Fitting a minibinder to a bacterial cupin

This site on a cupin from Actinomycetes mixes greasy strands, polar loops and positively charged side chains. A binder has to cover the nonpolar surface while compensating any polar groups it takes away from water.

Target sequence: MPSVESALLKALDEARVSAKGRSAAILVHDGPLRQTVIGLRSGQVLAEHNSPPAASLYVLRGRVRVTGQDQSDVSAGEIVALTHVRHGVEALEDSVFLLTTVTSQAGDSHGGGPQERPHE

Starting 72-residue minibinder: MIRFSEEKERYLRRLYRRLAREFGVSSRDMADYAETVRDWVGRGMDEDDVRFYAFVLGADPEVLLRLWRAMR

Co-folded model of the target and the binder:
């Protein structure tokens, strides 16, 4: 049975030895729902065009800065939504966070609505 | 953003449709993935980057790797 604490410790260790200062492992994969543990060594930055349809970031350890929501520093024990658009994540110290993401469901939607935004 | 020959662009459009069906990915998500991976190829990202950012996007890494391999 996966434990968040064991995943946290593993992600932290892996991020610290990684050449690119990062780690990732999936904890939950249930159809469109994914929960992924991400480790980032202090100073590492995730690329900006990081915009899943619905997402949240819950810091398990350390402190990160989420860019694109203006100035949003998130410390261990805190959670923020990432449901809009651009975002970078900068590790202000060695950090581990849990990403919860929901992808769009299969089934092509040809209706109006949301599709009028993707080409921008 | 990297653009390919018209022949390759036609191939990629067929690939997008096939992958969307195979993995149950919506047309909207597939379009976003294709645009994203195209940007990654333009930035010279390697296979490790693709696998890592699949986790960040909450995407199936196999879908993104198939796109990346076709575009690199």
């Amino acid at each position: 049975m996966p434990s968040v604490e064991s995943a946290l410790l593993k992600a932290l260790d892996e991020a610290r030895v990684s050449a690119k200062g990062r780690s990732a492992a999936i904890l939950v994969h249930d159809g469109p729902l994914r929960q992924t543990v991400i480790g980032l060594r202090s100073g590492q930055v995730l690329a900006e065009h990081n915009s899943p349809p619905a997402a949240s970031l819950y810091v398990l350890r350390g402190r990160v800065r989420v860019t694109g929501q203006d100035q949003s520093d998130v410390s261990a024990g805190e959670i923020v939504a990432l449901t809009h658009v651009r975002h970078g994540v900068e590790a202000l110290e060695d950090s581990v966070f849990l990403l919860t993401t929901v992808t769009s469901q299969a089934g092509d939607s040809h209706g109006g609505g949301p599709q009028e935004r993707p080409h921008e | 953003m990297i653009r390919f020959s018209e022949e390759k662009e036609r191939y990629l459009r067929r690939l997008y449709r096939r992958l969307a069906r195979e993995f149950g990915v919506s047309s909207r998500d597939m379009a976003d993935y294709a645009e994203t991976v195209r940007d990654w190829v333009g930035r010279g990202m390697d296979e490790d980057d693709v696998r890592f950012y699949a986790f960040v996007l909450g995407a199936d890494p196999e879908v993104l790797l198939r796109l990346w391999r076709a575009m690199r």

Every structure and effect described here is computed, not measured. At the start, the binder's third helix lies against the target's strands, while its second helix reaches a loop at target Ser104.

Trial 1. Val25Ala+Asp48Thr+Phe52Tyr changes a valine with no steady contact, an aspartate paired with target Arg22, and a ring resting on target Arg22, Ser23, Ala24, Ile38 and Leu46. Adding these swaps should make binding far weaker. No reliable pose emerges, so the lost charge and the added hydroxyl are both only suspects.

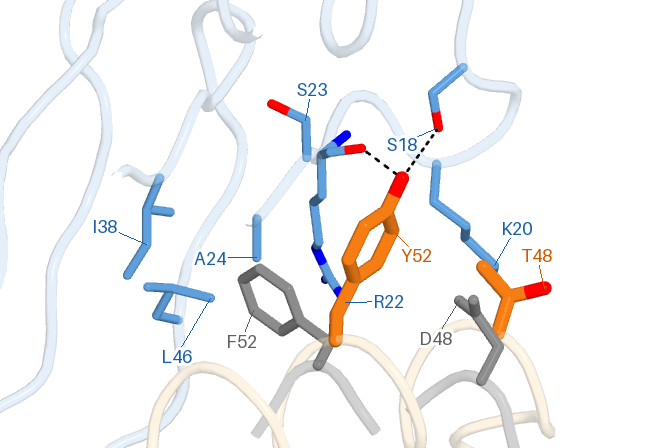
Phe52Tyr and Asp48Thr near target Arg22 and Ile38, with old side chains gray, new ones orange and target residues blue. Throughout, dashed lines are the polar contacts of just the one model drawn; some don't hold up in repeat predictions, and the text doesn't count them.

Trial 2. Asp46His+Phe52Tyr alters the same ring and a salt bridge to target Lys20. The predicted grip loosens greatly. Again the binder cannot be placed confidently. The shared tyrosine may bury a hydroxyl on nonpolar surface, though it is never tested alone.

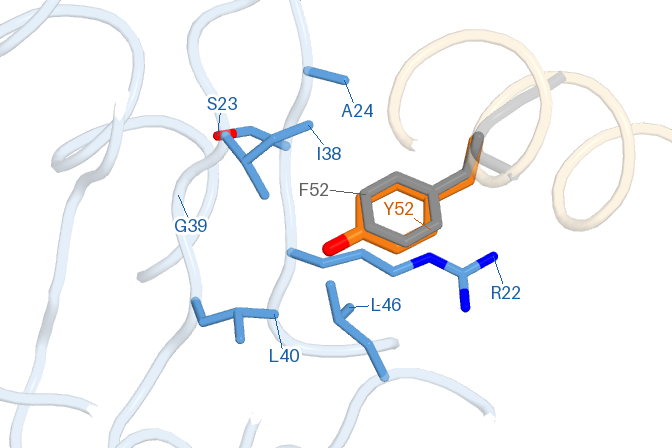
Phe52Tyr, overlaid on the earlier pose, beside target Ala24, Ile38 and Leu46.

Trial 3. Asp29Tyr+Asp49Glu+Phe55Leu replaces, respectively, the partners of target Ser104, of target Lys20 and Arg22, and of target Ala24 and Thr36. According to the prediction, the binder holds on no better or worse. The pose shifts and the first two positions barely engage, while Leu55 sits against target Ala24 and Ile26, perhaps compensating.

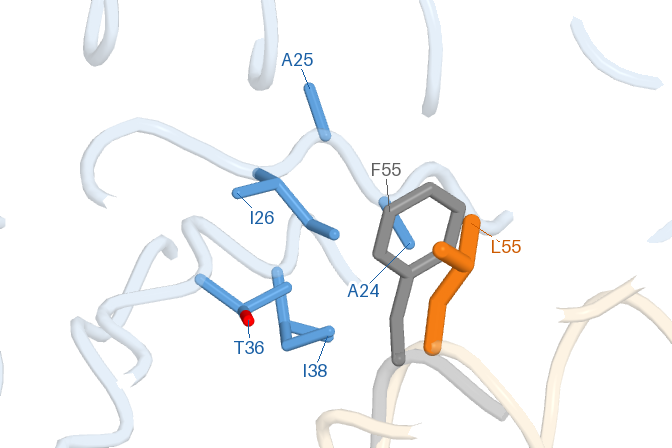
Phe55Leu beside target Ala24, Ile26 and Thr36.

Trial 4. Arg28Tyr+Arg43Asn+Leu57Tyr changes an arginine resting on target Pro118 and two residues that graze the target loop around His49. Introduced into the running best, it produces no net change in modelled binding. In the shifted pose, Val56 gains target Ile38 as Phe52 loses it, suggesting an even trade.

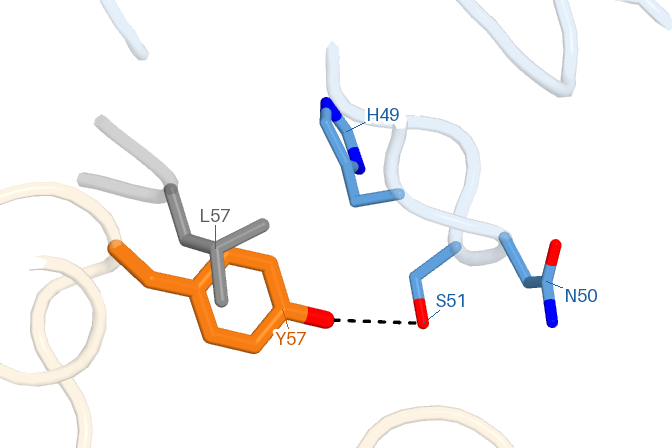
Leu57Tyr beside target His49, Asn50 and Ser51.

Trial 5. Asp49Gln+Phe52Asp+Gly58Tyr edits an acid paired with target Lys20 and Arg22, the ring on the strands, and a glycine whose backbone bonds to target Arg34. In the model, this variant seems to bind far less strongly than the running best. It has no dependable pose; burying a charge where the ring sat is plausibly costly.

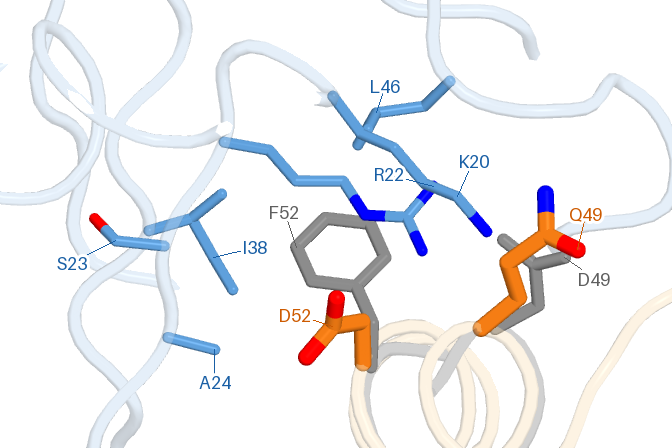
Phe52Asp and Asp49Gln, overlaid on the earlier pose, near target Lys20, Arg22 and Leu46.

Trial 6. Ser27Arg+Asp29Glu+Phe55Ile changes a serine without a partner, the acid bonded to target Ser104, and the ring on target Ala24 and Thr36. These swaps should make binding tighter, and they are the first carried forward. As the pose shifts, Glu29 pairs with target Arg34, Ile55 covers target Ala24 and Ala25, and Arg27 stays free. The acid's longer reach may help.

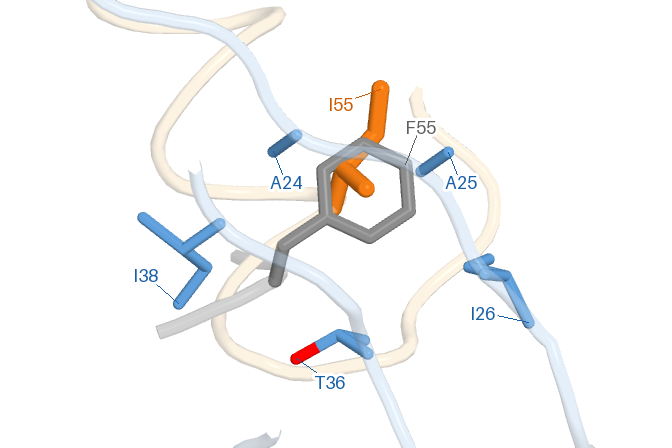
Phe55Ile beside target Ala24, Ala25 and Thr36.

Trial 7. The binder is altered by Thr36Asp+Tyr53Trp+Gly58Ser. Beforehand, Thr36 has no steady partner, Tyr53 meets target Leu46 and Ala47, and the Gly58 backbone bonds to target His29 and Arg34. The predicted grip tightens, making this the running best. In a shifted pose, Asp36 hydrogen-bonds to target Asn50 and pairs with target Arg86, Trp53 spans target Leu46 and His49, and Ser58 bonds to target Thr101. Each adds something chemically suitable, so any could contribute.

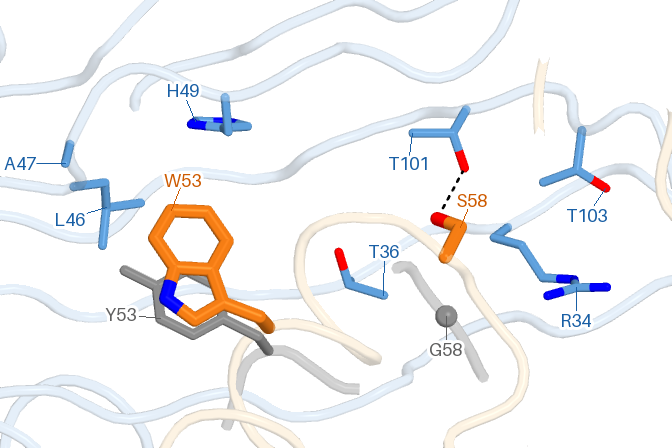
Gly58Ser and Tyr53Trp among target Arg34, Leu46, His49 and Thr101.

Trial 8. Glu35Tyr+Asp36His+Asp48Glu replaces two acids holding target Asn50 and Arg86 and lengthens one paired with target Lys20 and Arg22. The prediction makes the binder far worse at holding the target. Tyr35 and Glu48 find no steady partner, His36 only brushes the surface, and Asp39 loses target Arg86. Dismantling the acidic cluster is the likely cause.

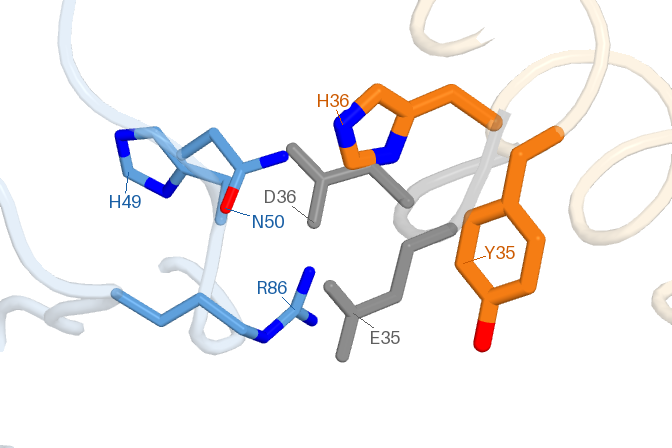
Asp36His and Glu35Tyr beside target His49, Asn50 and Arg86.

Trial 9. Glu29Asp+Asp36Gln+Ile55Phe edits the partners of target Pro53 and Ser104, of target Asn50 and Arg86, and of target Ala24 and Thr36. Together the swaps leave computed binding about level. Gln36 barely engages, but Phe55 spreads onto target Ala25 and Ile26 as the pose shifts. Extra packing may offset lost hydrogen bonds.

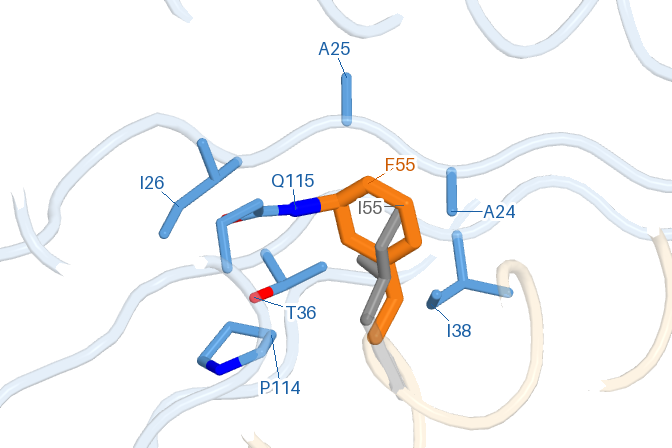
Ile55Phe beside target Ala24, Ala25, Ile26 and Thr36.

Trial 10. Val25Thr+Asp32Thr+Leu57Ile changes the unengaged valine, a partner of target Asn50, and a leucine on target His49. This variant is expected to bind less strongly than the running best. Ile57 keeps its partner, and Thr32 still touches target Asn50 but loses the backbone hydrogen bond. That loss, or placing beta-branched residues in helices, may be responsible.

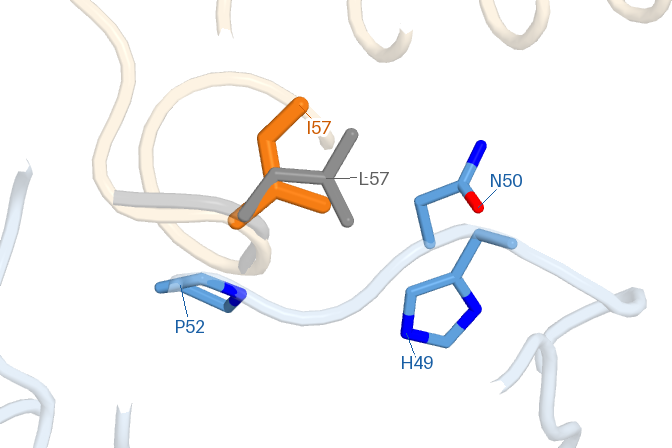
Leu57Ile beside target His49, Asn50 and Pro52.

Trial 11. Glu29Arg+Arg43Gln+Phe52His replaces the acid bonded to target Ser104, an arginine grazing target Ala47, and the ring spanning target Arg22 to Ala24 and Leu46. Adding these swaps should weaken binding. Arg29 keeps only target Pro53, and His52 only target Arg22. A smaller, polar ring probably covers the greasy patch poorly.

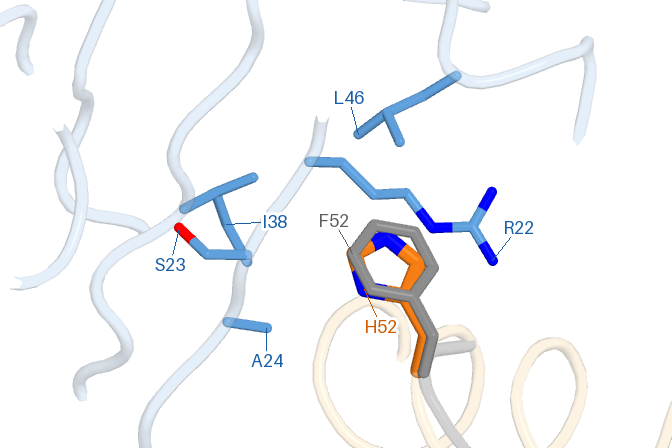
Phe52His beside target Arg22, Ala24 and Leu46.

Trial 12. Asp36Gly+Asp39Leu+Phe52Val alters two acids paired with target Arg86, along with that same ring. The modelled grip loosens sharply. With no trustworthy pose, the cause is uncertain: lost charge, reduced bulk and a flexible glycine within a helix could all matter.

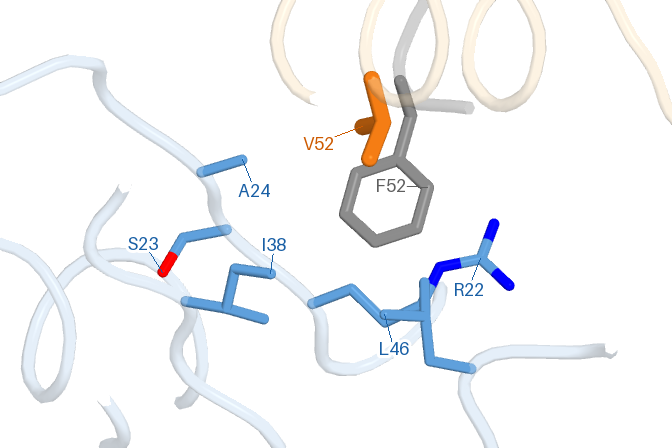
Phe52Val beside target Ala24, Ile38 and Leu46.

Trial 13. Trp40Phe+Asp48Glu changes a tryptophan without steady contact and an acid paired with target Lys20 and Arg22. According to the prediction, the binder holds the target better, and both swaps are kept. Glu48 retains the salt bridges, Phe40 skims target Ala47 to His49, and Glu29 and Ile55 gain target Thr103 and Ala25, respectively. The binder may seat more snugly, though the swapped residues' own contacts explain little.

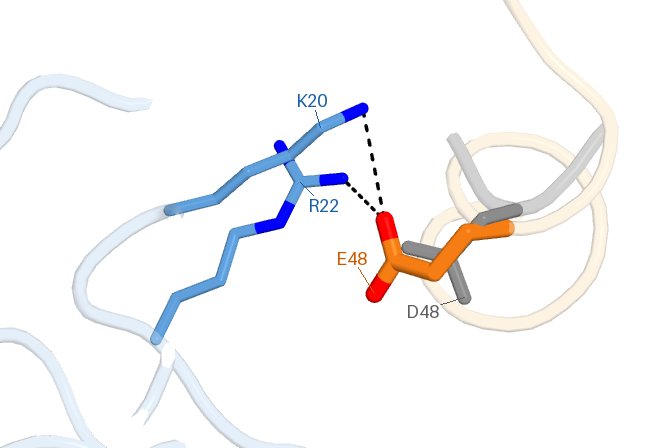
Asp48Glu beside target Lys20 and Arg22.

Trial 14. Glu48Asp+Trp53Tyr+Ile55Phe restores starting residues at positions facing target Lys20 and Arg22, target Leu46 and His49, and the strands around target Ala24. Introduced into the running best, it produces no net change in predicted binding. Asp48 and Phe55 keep the same partners, while Tyr53 bonds to the backbone of target Ala47. These positions apparently tolerate related side chains.

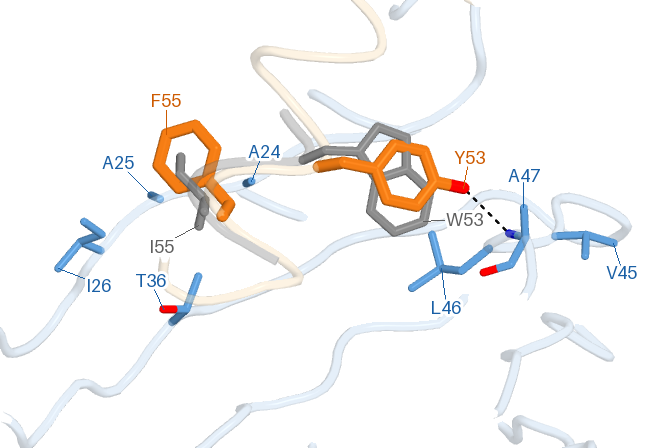
Ile55Phe and Trp53Tyr near target Ala24, Ile26, Leu46 and Ala47.

Trial 15. Gly24Tyr+Glu35Trp+Asp49Gln edits a glycine grazing target Gln105, an acid holding target Asn50 and Arg86, and another paired with target Lys20 and Arg22. The modelled variant appears to bind far less strongly than the running best. Tyr24 gains target Ser104 and Ala106, but Trp35 and Gln49 merely lean on target Arg86 and Lys20, and Asp39 and Asp46 also lose their salt bridges. Packing seems a poor substitute for charge pairing here.

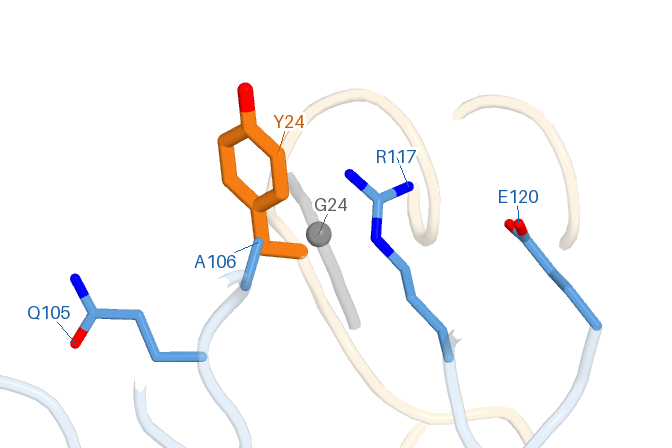
Gly24Tyr beside target Gln105 and Ala106.

Trial 16. Asp46Gln+Ile55Val+Leu57Tyr changes the partners of target Lys20, of target Ala24 to Ile26 and Thr36, and of target His49. These swaps should make binding weaker. The pose shifts, Gln46 disengages, Val55 reaches only the target alanines, and Tyr57 makes glancing contact. Lost charge and thinner packing probably share the blame.

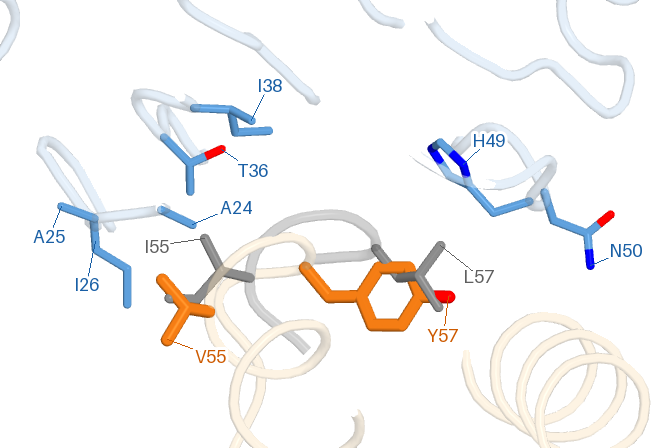
Ile55Val and Leu57Tyr near target Ala24, Ile26 and His49.

The overall best is the design from trial 13, predicted to bind far better than the start. It carries Ser27Arg+Asp29Glu+Thr36Asp+Trp40Phe+Asp48Glu+Tyr53Trp+Phe55Ile+Gly58Ser.

Final sequence: MIRFSEEKERYLRRLYRRLAREFGVSRREMADYAEDVRDFVGRGMDEEDVRFWAIVLSADPEVLLRLWRAMR

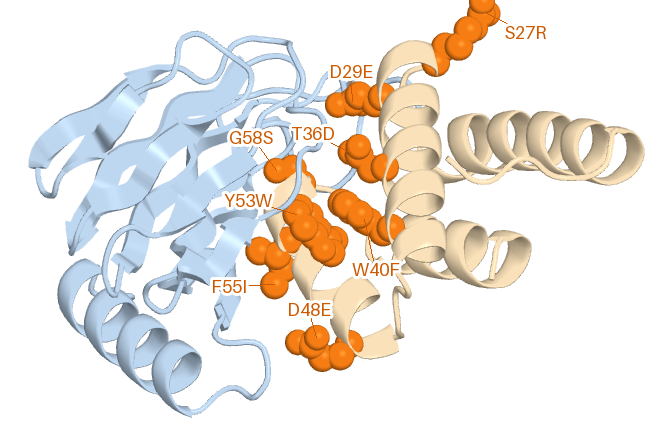
The final complex, with the target pale blue, the binder pale orange and side chains that differ from the start as orange spheres.

The predictions favor a nonpolar center flanked by acids. At the center, binder Phe52 covers target Ala24, Ile38 and Leu46; every variant replacing it fares worse, though always with other swaps present. Beside it, binder position 53 accepts tryptophan or tyrosine, and position 55 a sizeable hydrophobe such as isoleucine or phenylalanine.

On one flank, acids at binder positions 46, 48 and 49 meet target Lys20 and Arg22. On the other, acids at 35, 36 and 39 surround target Arg86, while binder Asp32, Glu35 and Asp36 bond to target Asn50. Binder Glu29 and Ser58 add hydrogen bonds to target Ser104 and Thr101. The predictions argue against making position 52 smaller or more polar, and generally against stripping charge from either acidic cluster.